# Fitting a helical minibinder to a PEP-CTERM protein

The surface this binder covers is made of strands and neighbouring loops, with aromatic and aliphatic side chains lying among polar and acidic ones. It belongs to a PEP-CTERM protein-sorting domain-containing protein from an unclassified Phenylobacterium.

Target sequence: MKRFAFAAAAVATLAFGGAANAATNLVLNGSFEEAPLGFAWTYSGSGADVPAHQAVIIPYNSTAAYPGGAFGEPIPPDNSSSPSPDAVGDNAAYFVADNSTETLSQMVWLDPGIYTIGFSVYVPLNGFNNSGDASFTATVAGQAFTTFNVDGSTPQQWVHYGSIANITVGDWYETSFTYKSGAAPAGDFLVDRVYIVAGNAIPEPGTWALMILGFGGAGAALRRSRRLGVATA

The binder is an 82-residue minibinder that meets this surface with two helices.

Starting sequence: SYEGLTREEREELEEEEAREARRARRKIVRELLKAGIAKLKVEIAELKKSGEPGAPEKLADAQAKLSMAQSILAQVKAALAQ

The predicted pose of the binder on its target:
Amino acid sequence: MKRFAFAAAAVATLAFGGAANAATNLVLNGSFEEAPLGFAWTYSGSGADVPAHQAVIIPYNSTAAYPGGAFGEPIPPDNSSSPSPDAVGDNAAYFVADNSTETLSQMVWLDPGIYTIGFSVYVPLNGFNNSGDASFTATVAGQAFTTFNVDGSTPQQWVHYGSIANITVGDWYETSFTYKSGAAPAGDFLVDRVYIVAGNAIPEPGTWALMILGFGGAGAALRRSRRLGVATA
Amino acid sequence: SYEGLTREEREELEEEEAREARRARRKIVRELLKAGIAKLKVEIAELKKSGEPGAPEKLADAQAKLSMAQSILAQVKAALAQ
Repeated sequence: MKRFAFAAAAVATLAFGGAANAATNLVLNGSFEEAPLGFAWTYSGSGADVPAHQAVIIPYNSTAAYPGGAFGEPIPPDNSSSPSPDAVGDNAAYFVADNSTETLSQMVWLDPGIYTIGFSVYVPLNGFNNSGDASFTATVAGQAFTTFNVDGSTPQQWVHYGSIANITVGDWYETSFTYKSGAAPAGDFLVDRVYIVAGNAIPEPGTWALMILGFGGAGAALRRSRRLGVATA
Repeated sequence: SYEGLTREEREELEEEEAREARRARRKIVRELLKAGIAKLKVEIAELKKSGEPGAPEKLADAQAKLSMAQSILAQVKAALAQ
């Protein structure tokens, strides 16, 4: 009787605990909606175009010039498939500086466990058409994702990148985005819906395919194939 | 079913729900930050007593993490006091 009840309670506790934790994003201000803009994020940047064009938070659909928008190009809300519990909201982080390196970061304490992690990325068309390349490197919950380049990206599309992190030591883990640009004018990146959710919440099958492709050059190869196809159509 | 809500009324309700979700998240993260800070303080106390090689470097790293964590906790507490 007690063994039966104990086993049932243990299973129910783990299931409910996992489900409850999966509903909570441990990244503060992961959708860049909280006031003041940039709450809980640390910015650092250096280079020719910092601070003049340093990273900022911009609203979706703005037709303003920097710093109120992406130089006249309206950016649609993040419509990618994401298991983030955060609403899409109205804003995203925007990186545009030339000949510069910028990092937006947040340290997050994580107890040992399984976490669902990820973020969404967008490349504006006007930045994509620039002659200079740029790179974007992401770390979430201490786990590095592949580096993305504007030249290898599909413009005007929100792309979700996610993974499962297995944290074995309770510690502080980095969540950071580093934008690095070279020749001016360089391309741009936006990021939104950054998340760390406790538990093994499995994304939809399409999102799983993106996570697998996002680990390697396969994602870049797929984007190049679509670029070539669009160019011939 | 709430077909009587205007687009503006739905947007206001969604905004209120988002604020409530943000506040709830801040409370959870506040408790995680407190727990992580408590563990850092114990680690720092042990490192201050240690005579082992490498202890000063580990101590400096732990103190930097503590300073950063306390800054974030202060931001979270200030946000929750509003």

All structures and binding effects described here are predictions, and none has been measured. Each trial is compared with the parent, the best design up to that point.

## The helices at Leu26 and Asp171 of the target

Is the L32F variant, altered in helix 1, predicted to be a poorer binder than the parent? Yes, it is. Binder Leu32 rests against target Leu26, whereas with phenylalanine the binder cannot be placed reliably. The rigid ring may be too bulky for this spot.

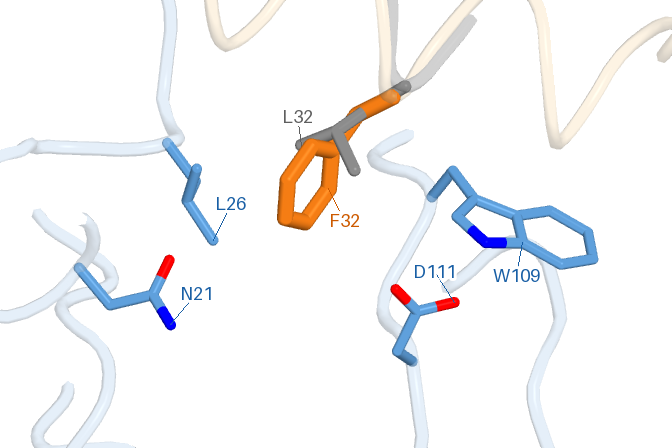
L32F near target Asn21, Leu26, Trp109 and Asp111, with the old side chain gray, the new one orange and target residues blue. In every panel, a dashed line is a polar contact in that particular model; the text counts only contacts that most of the models share.

Can you tell whether K65E, in helix 2, improves predicted affinity? No, computed affinity drops. Binder Lys65 forms a salt bridge with target Asp171 and lies against Trp172. The glutamate variant has no dependable pose, plausibly because it gives up lysine's long chain and sets one negative charge beside another.

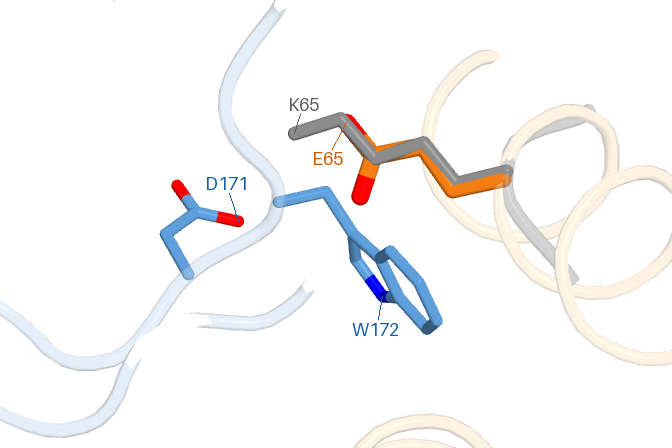
K65E laid onto the parent's pose, beside target Asp171 and Trp172.

## The target loop around Asn25

Is R25Q, in helix 1, likely to gain or lose affinity? It is predicted to gain a great deal, and this variant becomes the parent. Binder Arg25 touches target Asn25, hydrogen-bonds to its backbone and forms a salt bridge with Asp86. Gln25 gives up that bridge, but bonds to the backbone of both Asn25 and Val27 while nestling against Thr24 and Leu28. A shorter, neutral amide, able to donate and accept hydrogen bonds, seems to suit this loop better.

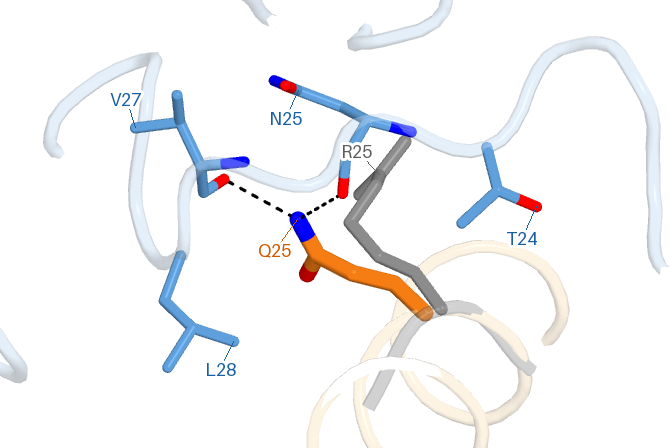
R25Q with target Thr24, Asn25, Val27 and Leu28, the old binder laid onto the new pose.

## Along helix 2

What is your call on S1L together with Q75I: keep, cut or indifferent? Cut, since predicted binding worsens. Binder residue 1, in the terminal loop, has no lasting target contact in either form. In helix 2, Ile75 still touches target Phe39 but lacks the hydrogen bond from Gln75 to the Ala40 backbone. The binder moves, its Ile72 reaching target Trp172 as its Leu40 leaves that ring.

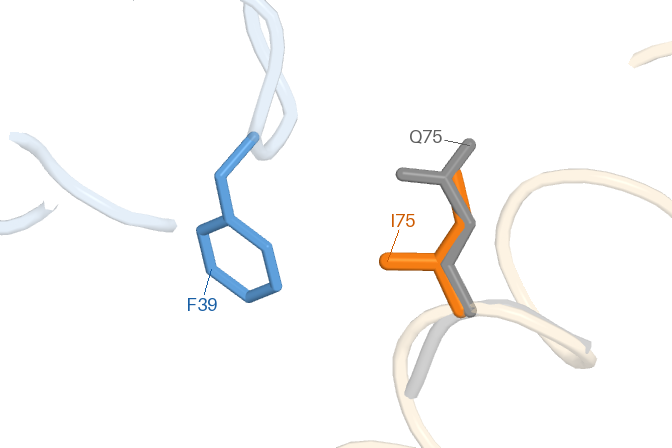
Q75I beside target Phe39, the old binder laid onto the new pose.

Does S1V combined with Q75L make a poorer binder in the model? Yes, a poorer one. Binder residue 1 again has no stable partner, the pose changes, and Leu75 retains target Phe39 without bonding to Ala40. Neither trial isolates position 75, but the missing hydrogen bond is a reasonable suspect in both.

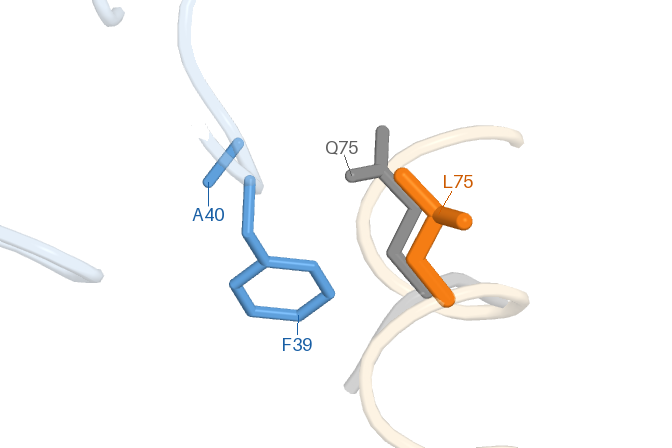
Q75L beside target Phe39 and Ala40.

Would you say that I72Y improves computed affinity? No, predicted affinity falls. Binder Ile72 only grazes target Leu28 and Met107. Tyr72 hydrogen-bonds to Thr42 and the backbones of Ala40 and Ser105, and presses against Ala40, Gln106 and Met107. These added contacts do not explain the loss, though the accompanying change of pose may mean that the large ring is awkward to accommodate.

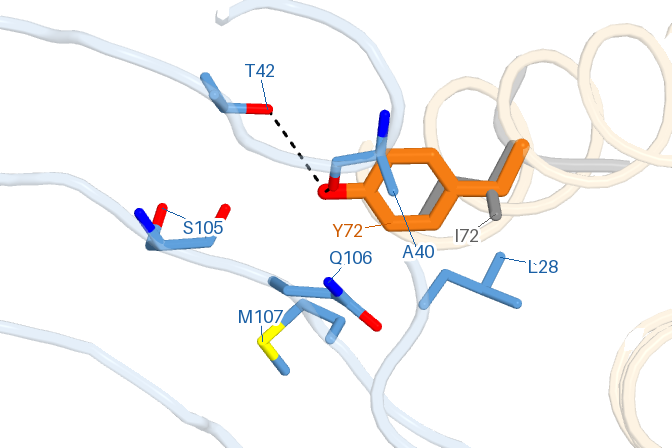
I72Y among target Leu28, Ala40, Thr42, Ser105, Gln106 and Met107.

Should we expect A64Y to gain or lose affinity? Likely neither: predicted affinity roughly holds, and the parent stays. Neither alanine nor tyrosine at binder position 64 engages the target consistently in this pose.

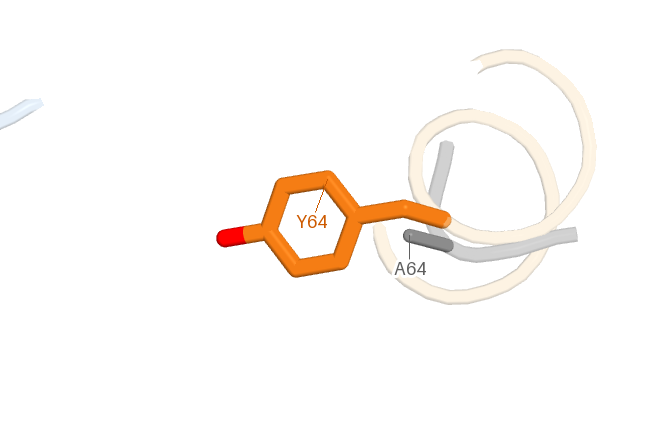
A64Y, with no target residue near enough to be drawn.

## The helices around Leu28 and Trp172 of the target

Would you keep Q25Y, cut it, or shrug? Cut it, because modelled binding is far worse. Binder Gln25 makes two hydrogen bonds to the target backbone, while the tyrosine variant finds no convincing placement. An aromatic ring probably cannot reproduce the amide's close fit.

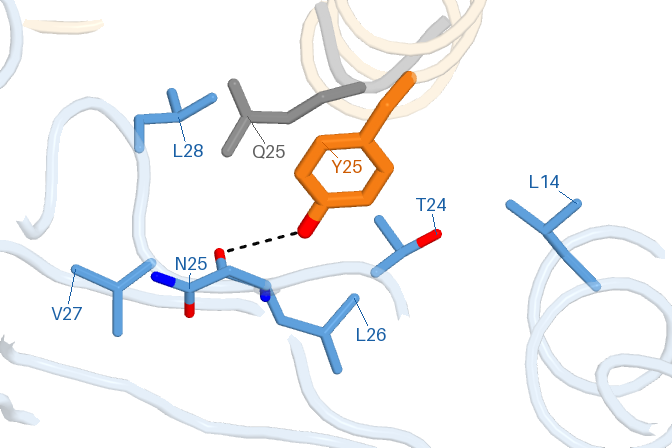
Q25Y with target Leu14 and the stretch from Thr24 to Leu28.

Is K65G expected to bind more poorly than the parent? Yes, more poorly. In this parent, binder Lys65 leans on target Trp172, and glycine loses that contact. The binder shifts and its Lys39 gains a salt bridge with target Asp111, apparently too little to compensate. Glycine may also loosen the helix.

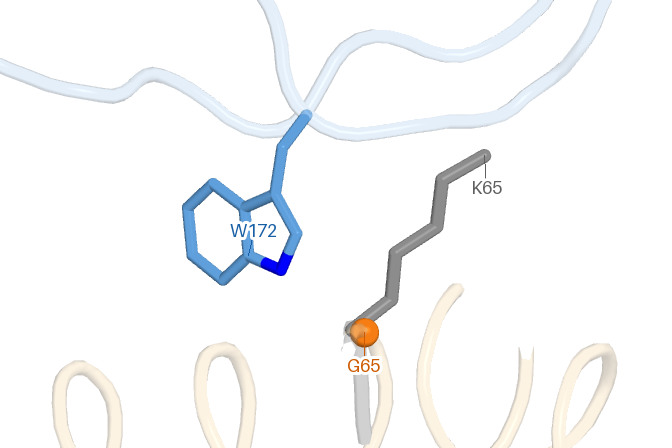
K65G beside target Trp172, the old binder laid onto the new pose.

Does V76A, late in helix 2, improve modelled affinity? No, it is predicted to drop sharply. Binder Val76 sits against target Leu28, which alanine hardly reaches. The pose changes, and binder Leu32 loses target Trp109. Valine's two extra carbons seem to help seat the whole binder.

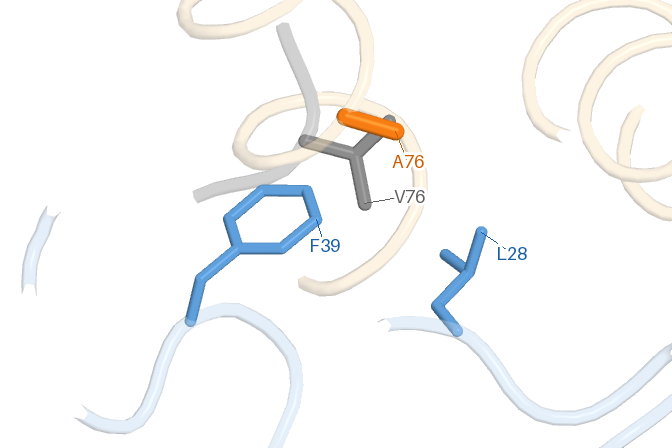
V76A near target Leu28 and Phe39.

Are R26E and A69K together likely to gain or lose affinity? They are predicted to lose heavily. In the parent, Arg26 of helix 1 pairs with target Glu34, and Ala69 of helix 2 touches target Trp172. The variant has no trustworthy pose. Repulsion from Glu34, a charge forced against a hydrophobic patch, or both could be responsible.

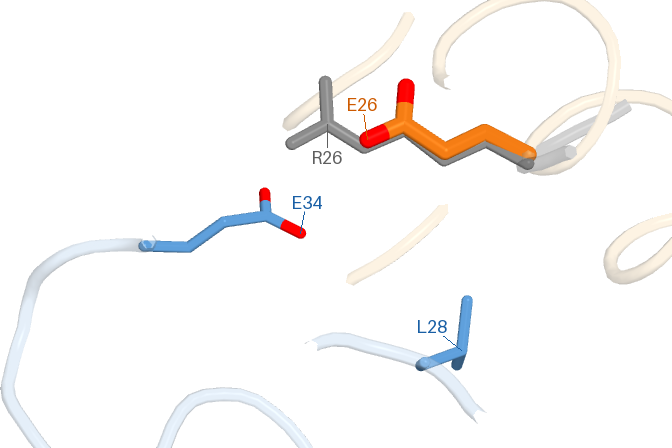
R26E laid onto the parent's pose, near target Leu28 and Glu34.

How would you call Q25I: keep, cut or indifferent? Cut, as predicted binding worsens greatly. Isoleucine's side chain cannot make the hydrogen bonds that binder Gln25 offers the target backbone, and no reliable complex emerges. Hydrophobic bulk appears to be a poor replacement for those bonds.

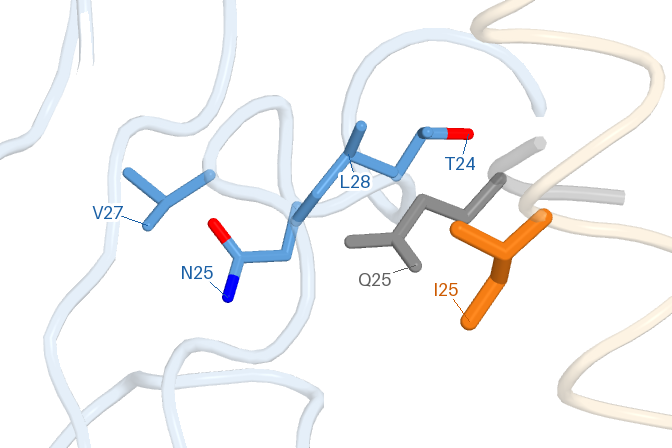
Q25I with target Thr24, Asn25, Val27 and Leu28.

## The target strands around Met107

Is the variant with both A64Y and A69L a poorer binder in the model? No, it is predicted to be a better one, and both substitutions pass into the parent. Binder Leu69 touches target Met107 as well as Trp172, and Tyr64 now hydrogen-bonds to target Glu174.

The binder also resettles. Its Arg26, Leu32 and Met68 gain contacts with target Phe39, Trp172 and Ser105, respectively, while its Ile28 and Val29 leave target Thr24 and Leu26, and its Gln25 loses the bond to Val27. Because A64Y alone changes little, Leu69 appears necessary for the gain, perhaps by filling hydrophobic space. Tyr64 may still contribute in the new pose.

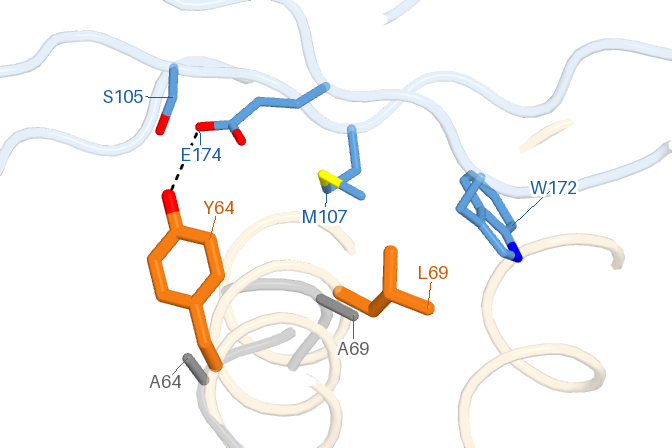
A64Y and A69L with target Ser105, Met107, Trp172 and Glu174, the old binder laid onto the new pose.

Could you tell me whether I72L improves predicted affinity? Yes, computed affinity rises, and the substitution is carried forward. In this parent, binder Ile72 lies against target Gln106 and Met107. Leu72 meets Ala40 instead, the pose adjusts, and binder Met68 loses target Gln106. The two side chains are equal in size, so shape probably matters, perhaps along with leucine's greater preference for helices.

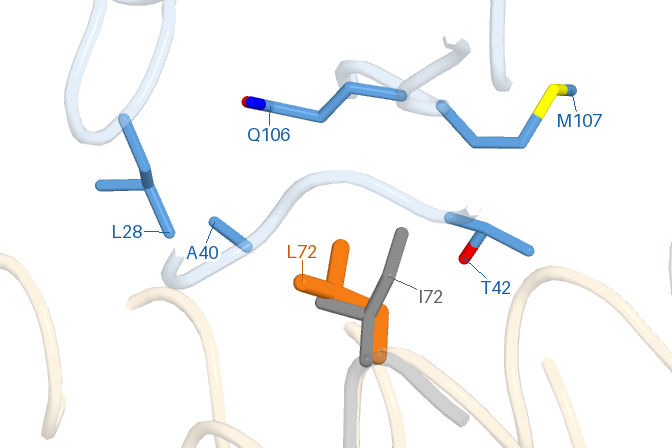
I72L among target Leu28, Ala40, Thr42, Gln106 and Met107.

## Along helix 1

Will E20K with V42A more likely gain or lose affinity? Likely neither: modelled affinity is about level, and the pair is not retained. Neither binder position holds a target contact before or after. Binder Gln75 loses a hydrogen bond to the backbone of target Trp41, with no evident net cost.

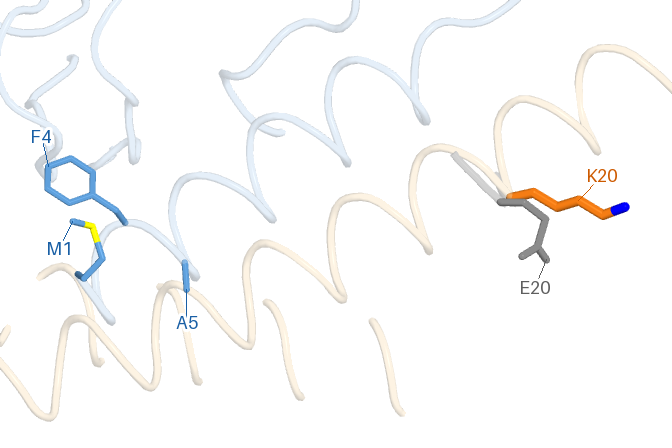
E20K with target Met1, Phe4 and Ala5.

And Q25V: keep, cut or indifferent? Cut, for computed binding weakens. Binder Gln25 bonds to the backbone of target Asn25 and rests on Leu28, whereas valine merely brushes Leu28. The binder moves, and its Leu32 loses target Trp109. Valine seems both too short and too nonpolar for this site.

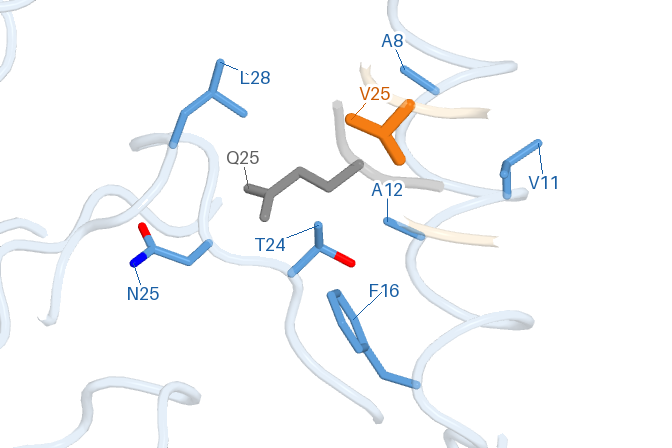
Q25V with nearby target residues, including Thr24, Asn25 and Leu28.

## The interface as a whole

The best design carries R25Q, A64Y, A69L and I72L. It is predicted to bind far better than the starting design, and its interface is modelled with confidence.

Final sequence: SYEGLTREEREELEEEEAREARRAQRKIVRELLKAGIAKLKVEIAELKKSGEPGAPEKLADAQYKLSMLQSLLAQVKAALAQ

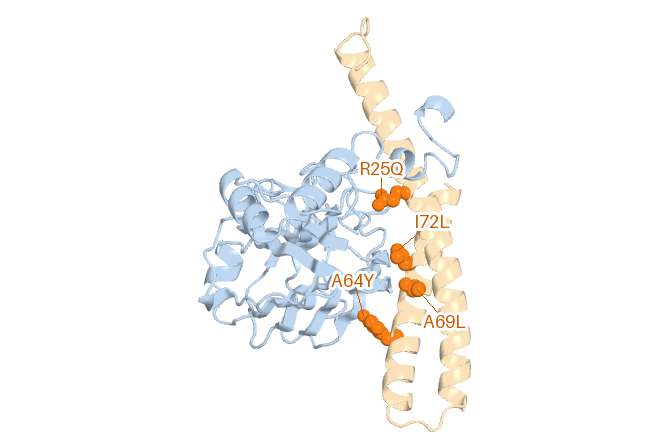
The final complex, with the target pale blue, the binder pale orange and side chains that differ from the start as orange spheres.

What, then, does this target want? On binder helix 1, the predictions favor glutamine at 25, bonded to the backbone of target Asn25, over arginine, tyrosine, isoleucine or valine. They prefer leucine to phenylalanine at 32, which ends up against target Trp109 and Trp172. Binder Arg26 keeps its salt bridge with target Glu34, though it is never varied alone.

On helix 2, they favor lysine at 65 near target Asp171, and leucine at 69 against Met107 and Trp172, accompanied by tyrosine at 64 near Glu174. Facing the target loop that holds Phe39 and Ala40, they favor leucine at 72, valine at 76 and probably a hydrogen-bonding glutamine at 75.

The predictions argue against the aromatic rings tried at binder positions 25, 32 and 72, against trimming 65 or 76, and against glutamate at 65 or the pairing of Glu26 with Lys69. Overall, they favor well-fitted aliphatic side chains on the target's hydrophobic patches, amides at its exposed backbone, and positive charges beside its Glu34 and Asp171.